The starting design is a 74-residue minibinder with this sequence: MDLYEQAKKAFSPEQLEALRRAGPDDEAAQAFAIAFFLPEKEEDRTPAQKELYKALEEFFAKHPGGPEFLKLLQ

Its target is a bacteriophage CI repressor from Spirosoma, or possibly one domain of it: MSPTVFLESLNSFFNLSNAILHQTHLDRKNTSVLGDMVGLSHNSVRNRYRNPKLWRISEIKVLADHYHLPTRSCTHMHNTLPDLVGYLQQLPSQERRKFERLSQVKTINMAKRLNDDWSLLDLEKIQSGFKQWVTK

Modelled complex:
């Protein structure tokens, strides 16, 4: 996996996710209905509206499907994360520690969370680390 | 041919609005975004979507890491 290609695909995922969330914001009449749709409590939906980075990949996929918008970016991110973590774990120690310092995330913790439903915030930290690492 | 002009033939108004709002600002960003809009399976694609996929293959064949991305997308 190329870090540059991953960054390009990740940036496209963020932009599309923001478009999907914008559509969700326009429909914002009933947090209970939205919560039932994505499997969240009323309070969790309110927190998502206050901080859109809390939305998780699987939740965005449900929203995309509801609005008849593409779900493939969500599937792609879910399928790509194991390859990304494997790439990072196989780096020479010096390069891996540089990435961890730049991203503020330990690669061992990323590996432990591969089965978790990652948020936009989780992915933003990874993006930040890669951007700084690739441009340096 | 311009990937965005081909996308106009292939996608619904709602999909085109989402693509516009996502705001890909160069040809590569357009290609990555458009790739996510296409149906995963060839049999689910309309003729216009099949032509668009062919244009994407041509773009990614010459884009660094492009073939790898298409493999992962499939």
């Amino acid at each position: 996996m190329s870090p540059t290609v991953f960054l390009e695909s990740l940036n496209s995922f963020f932009n599309l996710s923001n478009a999907i969330l914008h559509q969700t914001h326009l429909d914002r009449k009933n947090t209970s209905v939205l919560g039932d749709m994505v499997g969240l409590s009323h309070n969790s939906v309110r927190n998502r509206y206050r901080n859109p980075k809390l939305w998780r990949i699987s939740e965005i996929k449900v929203l995309a499907d509801h609005y008849h918008l593409p779900t493939r970016s969500c599937t792609h991110m879910h399928n790509t994360l194991p390859d990304l973590v494997g790439y990072l774990q196989q780096l020479p120690s010096q390069e891996r520690r540089k990435f961890e310092r730049l991203s503020q995330v330990k690669t061992i913790n990323m590996a432990k969370r591969l089965n978790d439903d990652w948020s936009l915030l989780d992915l933003e930290k990874i993006q930040s680390g890669f951007k700084q690492w690739v441009t340096k | 041919m311009d990937l965005y002009e081909q996308a106009k033939k292939a996608f619904s108004p709602e999909q085109l609005e989402a693509l516009r709002r996502a705001g890909p600002d160069d040809e590569a960003a357009q290609a990555f975004a458009i790739a996510f809009f296409l149906p995963e399976k060839e049999e689910d694609r309309t003729p216009a979507q099949k032509e668009l996929y062919k244009a994407l293959e041509e773009f990614f064949a010459k884009h660094p890491g492009g073939p790898e991305f298409l493999k992962l997308l499939q």

Every structure and outcome here comes from computer prediction rather than laboratory measurement.

The binder's third helix supplies three phenylalanines: F32 lies against target V5, E8 and S9, F36 sits mid-interface, and F37 meets target L16 and P70. Helices 2 and 5 add further contacts, while the loop after helix 3 runs past target R72. This design is the first reference, the running best to which changes are made and compared.

## Round 1: Positions 21, 38 and 69

Binder R21 touches target A19 and H22, L38's backbone hydrogen-bonds to target R72, and F69 covers target V5, S9 and H76. Is R21→F/L38→A/F69→M likely to gain or lose affinity?

It is predicted to lose a great deal. No reliable binding arrangement emerges, and the three changes cannot be judged separately.

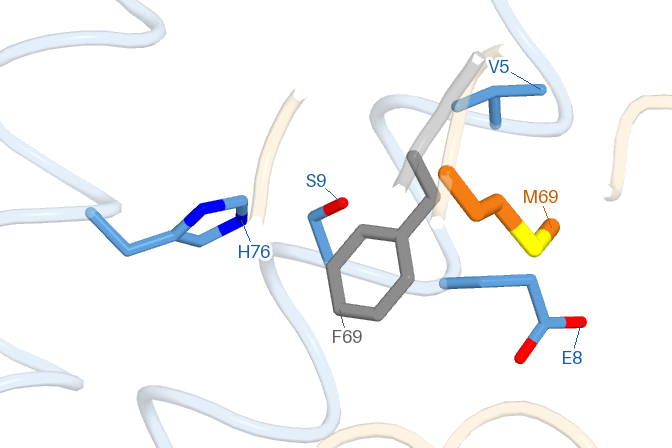
F69→M beside target V5, S9 and H76, with the old side chain gray, the new one orange and target residues blue. In every panel, a dashed line is a polar contact in that particular model; some don't hold up in repeat predictions, and the text doesn't count them.

## Round 2: Position 36

Binder F36 nestles among target S12, L16, R72, S73 and H76. With F36→Y, does the binder hold on any differently?

Yes, its predicted hold weakens. Tyrosine hydrogen-bonds to target H76 but leaves L16, and binder F69 slips off target V5. In this setting, the new bond may not repay the lost hydrophobic packing.

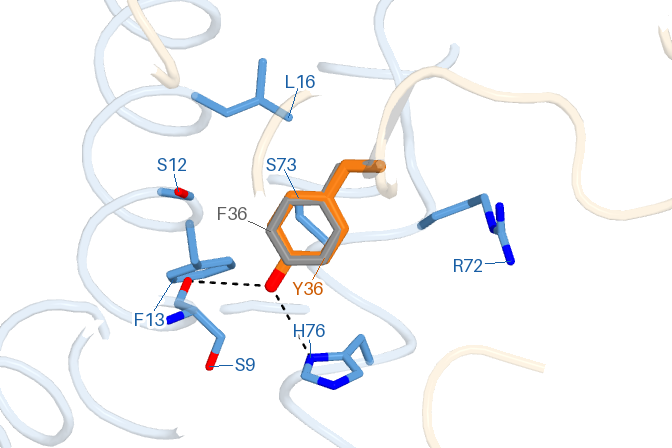
F36→Y among target S12, L16, R72 and H76.

## Round 3: Positions 14, 64 and 65

Binder E14, in helix 2, has no steady partner, and loop residues P64 and G65 graze target V5. How does E14→R/P64→F/G65→D affect the favourability of binding?

It falls sharply in the prediction, leaving no dependable complex. The sparse original contacts don't explain why.

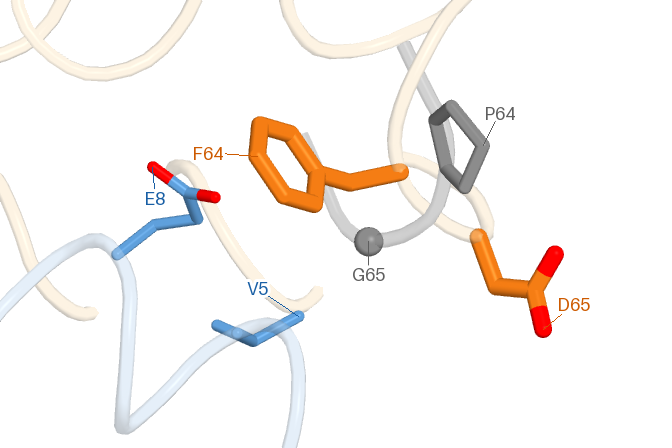
P64→F/G65→D near target V5 and E8.

## Round 4: Position 72

Binder L72, in helix 5, only brushes target H76 and D83. What happens if we introduce L72→S?

Predicted binding increases, and this becomes the reference. Serine still hardly meets target H76, but binder R21 and A22 gain hydrogen bonds to target H22 and N15, while binder E68 releases the target's N-terminus. A smaller side chain may let the binder settle differently.

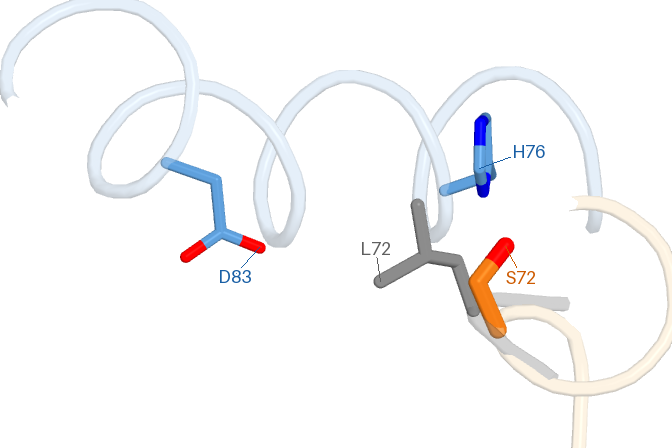
L72→S beside target H76 and D83.

## Round 5: Position 73

Binder L73 rests on target H76, and its backbone hydrogen-bonds to target R72. How is binding affected by L73→W?

Negatively, according to the prediction. Tryptophan keeps that bond but trades packing against target H76 for R72, and binder A35 loses its own bond to R72. The large ring probably fits poorly here.

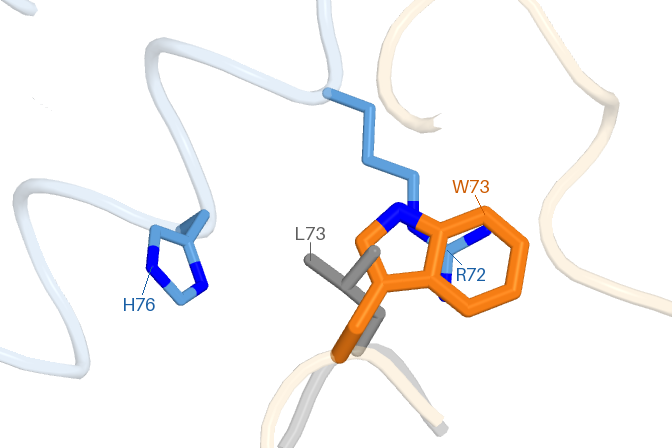
L73→W beside target R72 and H76.

## Round 6: Position 40

Binder loop residue E40 lies against target R72. What is the verdict on E40→M?

Very unfavourable: predicted binding plunges, and the binder has no clear placement. Methionine offers length without charge, which suggests that glutamate's negative charge matters beside the arginine.

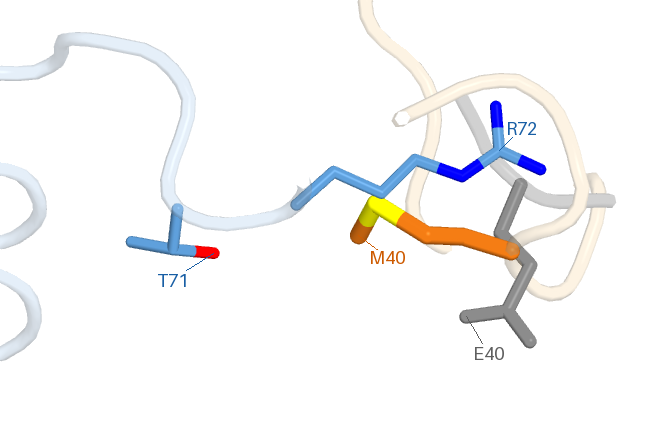
E40→M, overlaid on the earlier pose, near target T71 and R72.

## Round 7: Positions 18, 21, 40 and 69

Binder A18 skims target A19 and L69, R21 bonds to target H22, E40 meets target R72, and F69 spans target V5, S9 and H76. Should A18→S/R21→N/E40→R/F69→Q raise or lower affinity?

Expected affinity drops steeply, with no convincing complex. A positive charge beside target R72 and the missing ring at binder position 69 are both plausible causes.

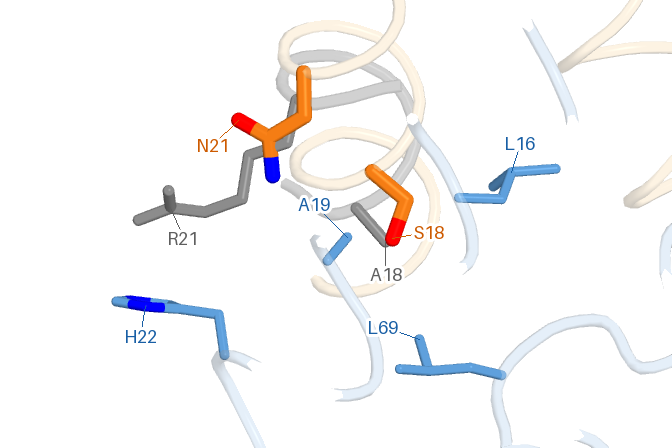
R21→N/A18→S, overlaid on the earlier pose, near target A19, H22 and L69.

## Round 8: Positions 36, 38, 65 and 74

Binder F36 fills the central site, L38 bonds to target R72, and G65 and Q74 graze target V5 and R72 respectively. Does F36→E/L38→D/G65→I/Q74→Y alter the binder's grip?

Yes, the modelled grip is far weaker and its position uncertain. Burying a carboxylate in place of the central ring could be costly, though that change isn't isolated.

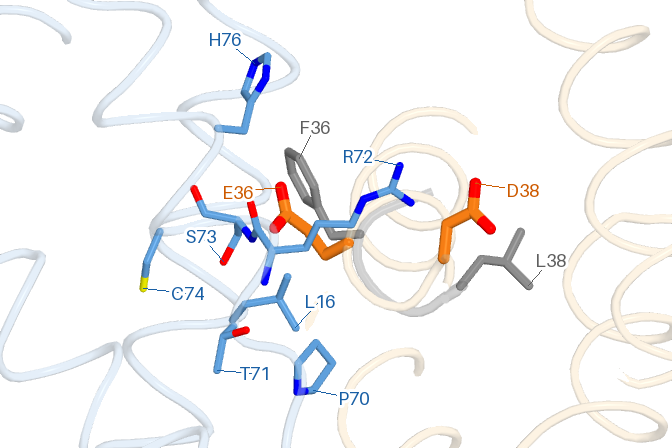
F36→E/L38→D, overlaid on the earlier pose, near target L16, R72 and H76.

## Round 9: Positions 24, 32, 36 and 37

Binder loop residue P24 makes no lasting contact, whereas helix 3's phenylalanines cover a strip including target V5, L16 and P70. Does P24→T/F32→Y/F36→I/F37→M make binding more or less favourable?

Much less, by prediction, and no trustworthy arrangement appears. Reshaping three packing residues together may spoil the helix's fit.

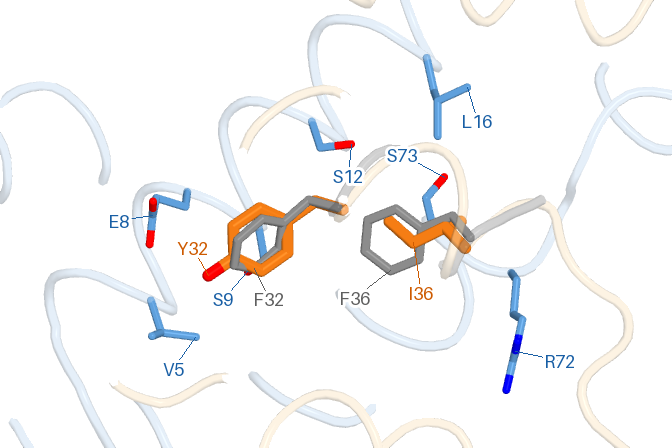
F36→I/F32→Y, overlaid on the earlier pose, near target V5, E8, S12 and L16.

## Round 10: Positions 14, 21, 36 and 37

Binder E14 brushes target L69, R21 contacts target A19 and H22, and F36 and F37 share target L16. What happens with E14→K/R21→K/F36→Y/F37→M?

Computed binding increases, and all four changes enter the reference. Binder K14 meets target L69 and bonds to the backbone of target Y67, K21 keeps only target A19, and M37 preserves the old packing. Binder Y36 and S72 both hydrogen-bond to target H76.

Unlike in round 2, the tyrosine also retains target L16. Its value may depend on its surroundings, but no single change can claim this gain.

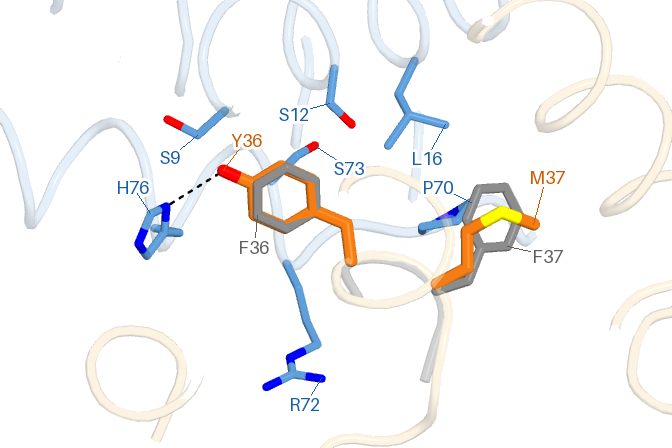
F36→Y/F37→M among target L16, P70 and H76.

## Round 11: Position 18

From helix 2, binder A18 scarcely reaches target L16, A19 and L69. How does A18→I affect binding?

Positively, in the prediction, so the reference takes it on. Isoleucine presses against target L16 and A19, probably filling hydrophobic space that alanine left open. The gain comes despite binder K14 losing its bond to target Y67.

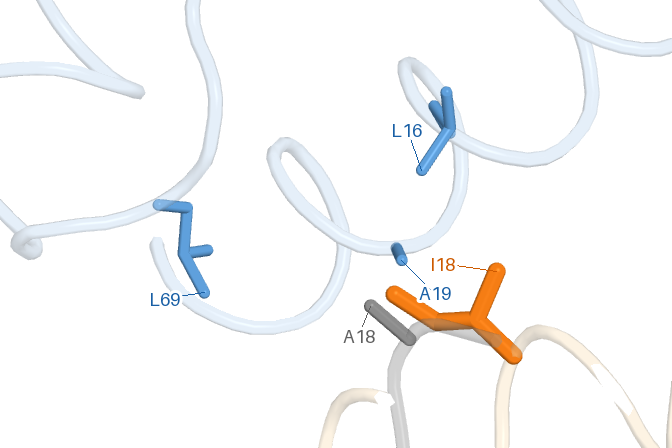
A18→I beside target L16, A19 and L69.

## Round 12: Positions 32, 33 and 73

Binder F32 covers target V5, E8 and S9, A33's backbone bonds to target S12, and L73 rests on target H76. How should we rate F32→K/A33→M/L73→V?

Unfavourably: predicted binding goes down. The binder shifts, with K32 hardly reaching target E8, M33 meeting target S12 and L16, and V73 leaning on target R72. Binder I18 and Y36 both leave target L16, so lost packing may outweigh new polar contacts from helix 2.

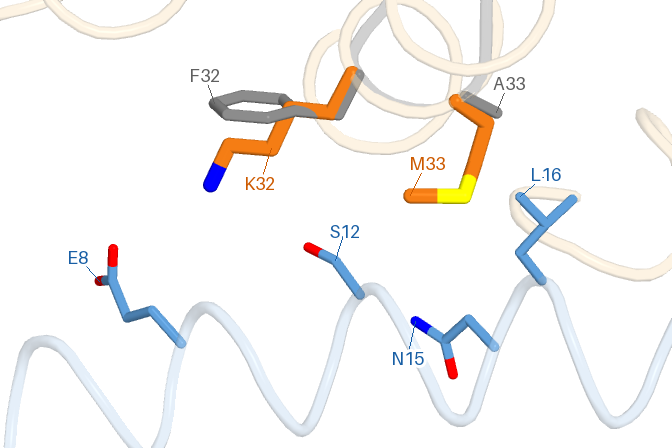
F32→K/A33→M near target E8, S12 and L16, with the old binder overlaid on the new pose.

## Round 13: Position 32

The reference still has F32 against target V5, E8 and S9. Is F32→K alone likely to gain or lose affinity?

A large loss is predicted. Lysine forms a salt bridge with target E8 but gives up the ring's packing, and binder I18 leaves target L16. This patch apparently values a broad nonpolar surface over a matching charge.

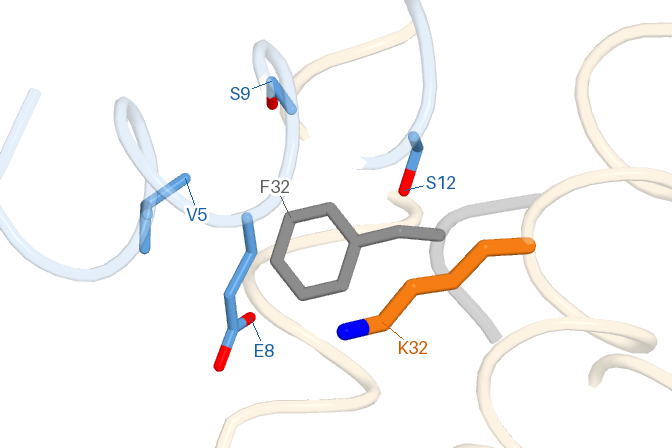
F32→K beside target V5, E8 and S9.

## Round 14: Positions 40, 64 and 69

Binder E40 meets target R72, P64 grazes target V5, and F69 spans target V5, S9 and H76. Does the binder hold differently with E40→W/P64→I/F69→N?

Yes, its predicted hold is far poorer, with no well-defined complex. Removing the glutamate was damaging in round 6, and a small polar residue at binder position 69 may add to the cost.

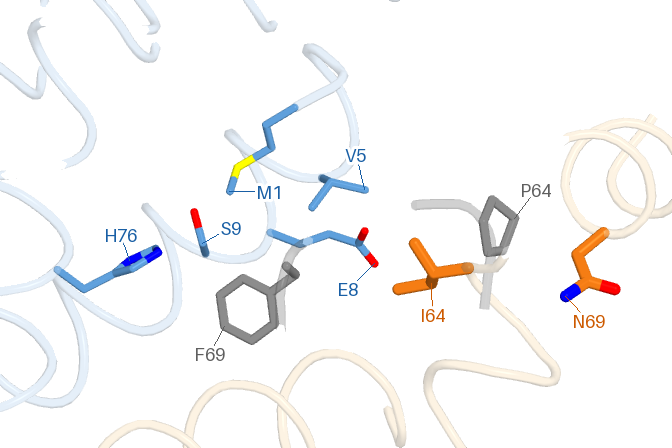
F69→N/P64→I, overlaid on the earlier pose, near target V5, S9 and H76.

## Round 15: Positions 36, 38, 40 and 73

Binder Y36 and L73 touch target H76, while E40 and, faintly, L38 meet target R72. What does Y36→I/L38→M/E40→P/L73→K do to the favourability of binding?

It drops heavily in the prediction, and no credible placement remains. Losing both the central ring and the acid beside target R72 is a likely explanation.

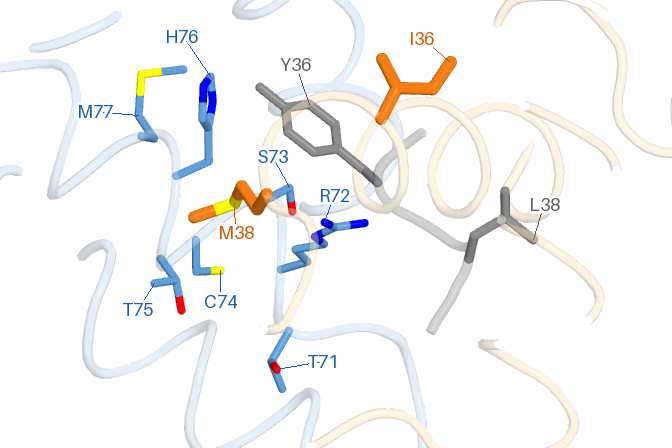
Y36→I/L38→M, overlaid on the earlier pose, near target R72, S73 and H76.

## Round 16: Positions 17, 33 and 73

Binder E17, in helix 2, has no steady partner, A33's backbone bonds to target S12, and L73 contacts target R72 and H76. What follows from E17→K/A33→Q/L73→V?

Predicted binding increases, making this the reference. Binder Q33 packs against target S12 and N15 and adds hydrogen bonds to both, V73 rests on target R72 and H76, and K17 stays unengaged. Binder Y36 also reaches target F13. Glutamine's amide seems suited to its polar partners, though its contribution isn't isolated.

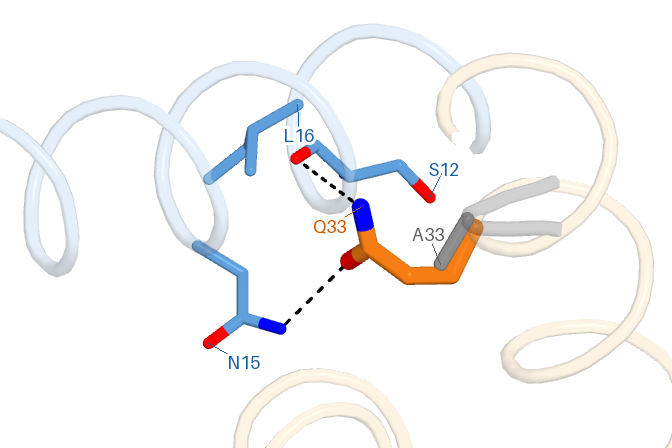
A33→Q beside target S12, N15 and L16.

## Round 17: Position 69

From helix 5, binder F69 still bridges target V5, S9 and H76. How is binding affected by F69→M alone?

Very negatively, by prediction. Methionine keeps only target V5, and binder I18 and Q33 lose some contacts too. A flexible hydrophobic chain apparently cannot replace the ring's broad face, consistent with the losses whenever this phenylalanine was replaced alongside other changes.

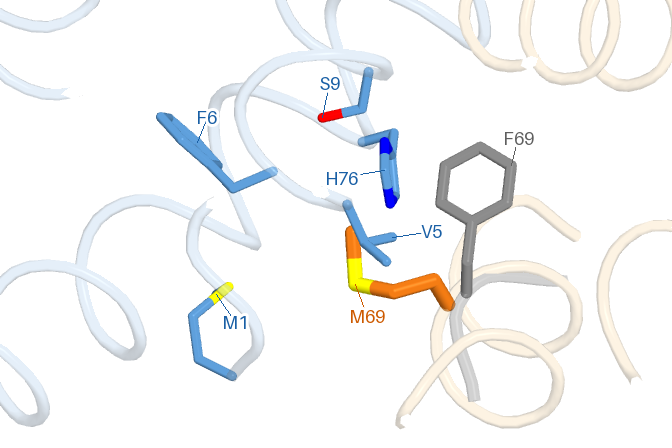
F69→M beside target V5, S9 and H76.

## What this target wants

The best design comes from round 16 and is predicted to bind far better than the start, with a confidently modelled interface. It carries E14→K/E17→K/A18→I/R21→K/A33→Q/F36→Y/F37→M/L72→S/L73→V, giving this sequence: MDLYEQAKKAFSPKQLKILRKAGPDDEAAQAFQIAYMLPEKEEDRTPAQKELYKALEEFFAKHPGGPEFLKSVQ

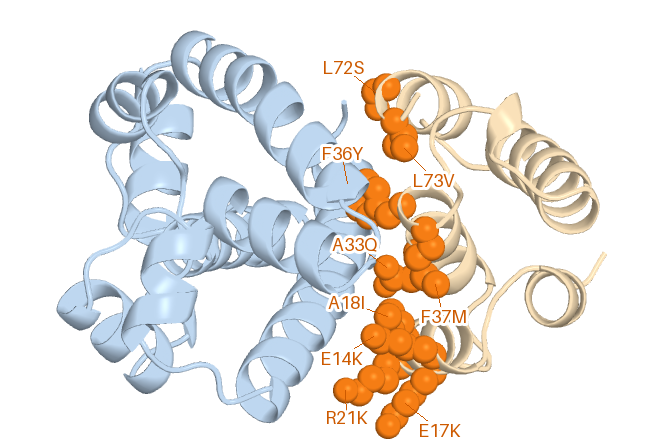
The final complex, with the target pale blue, the binder pale orange and side chains that differ from the start as orange spheres.

The predictions favour three aromatic anchors on the binder: F32 over target V5, E8 and S9, F69 reaching from target V5 to H76, and a ring at position 36 between target S12 and H76. Tyrosine there fares worse as a lone change but belongs to a successful combination. Target R72 appears to want binder E40 nearby, along with backbone hydrogen bonds.

Around those anchors, the predictions favour isoleucine at binder position 18, against target L16 and A19, and a small serine at 72. Binder K14, Q33, M37 and V73 also contact the target, though their support comes only from grouped changes. The predictions argue against swapping the anchor rings for flexible or charged side chains, removing the acid at binder position 40, or putting a residue as bulky as tryptophan at 73.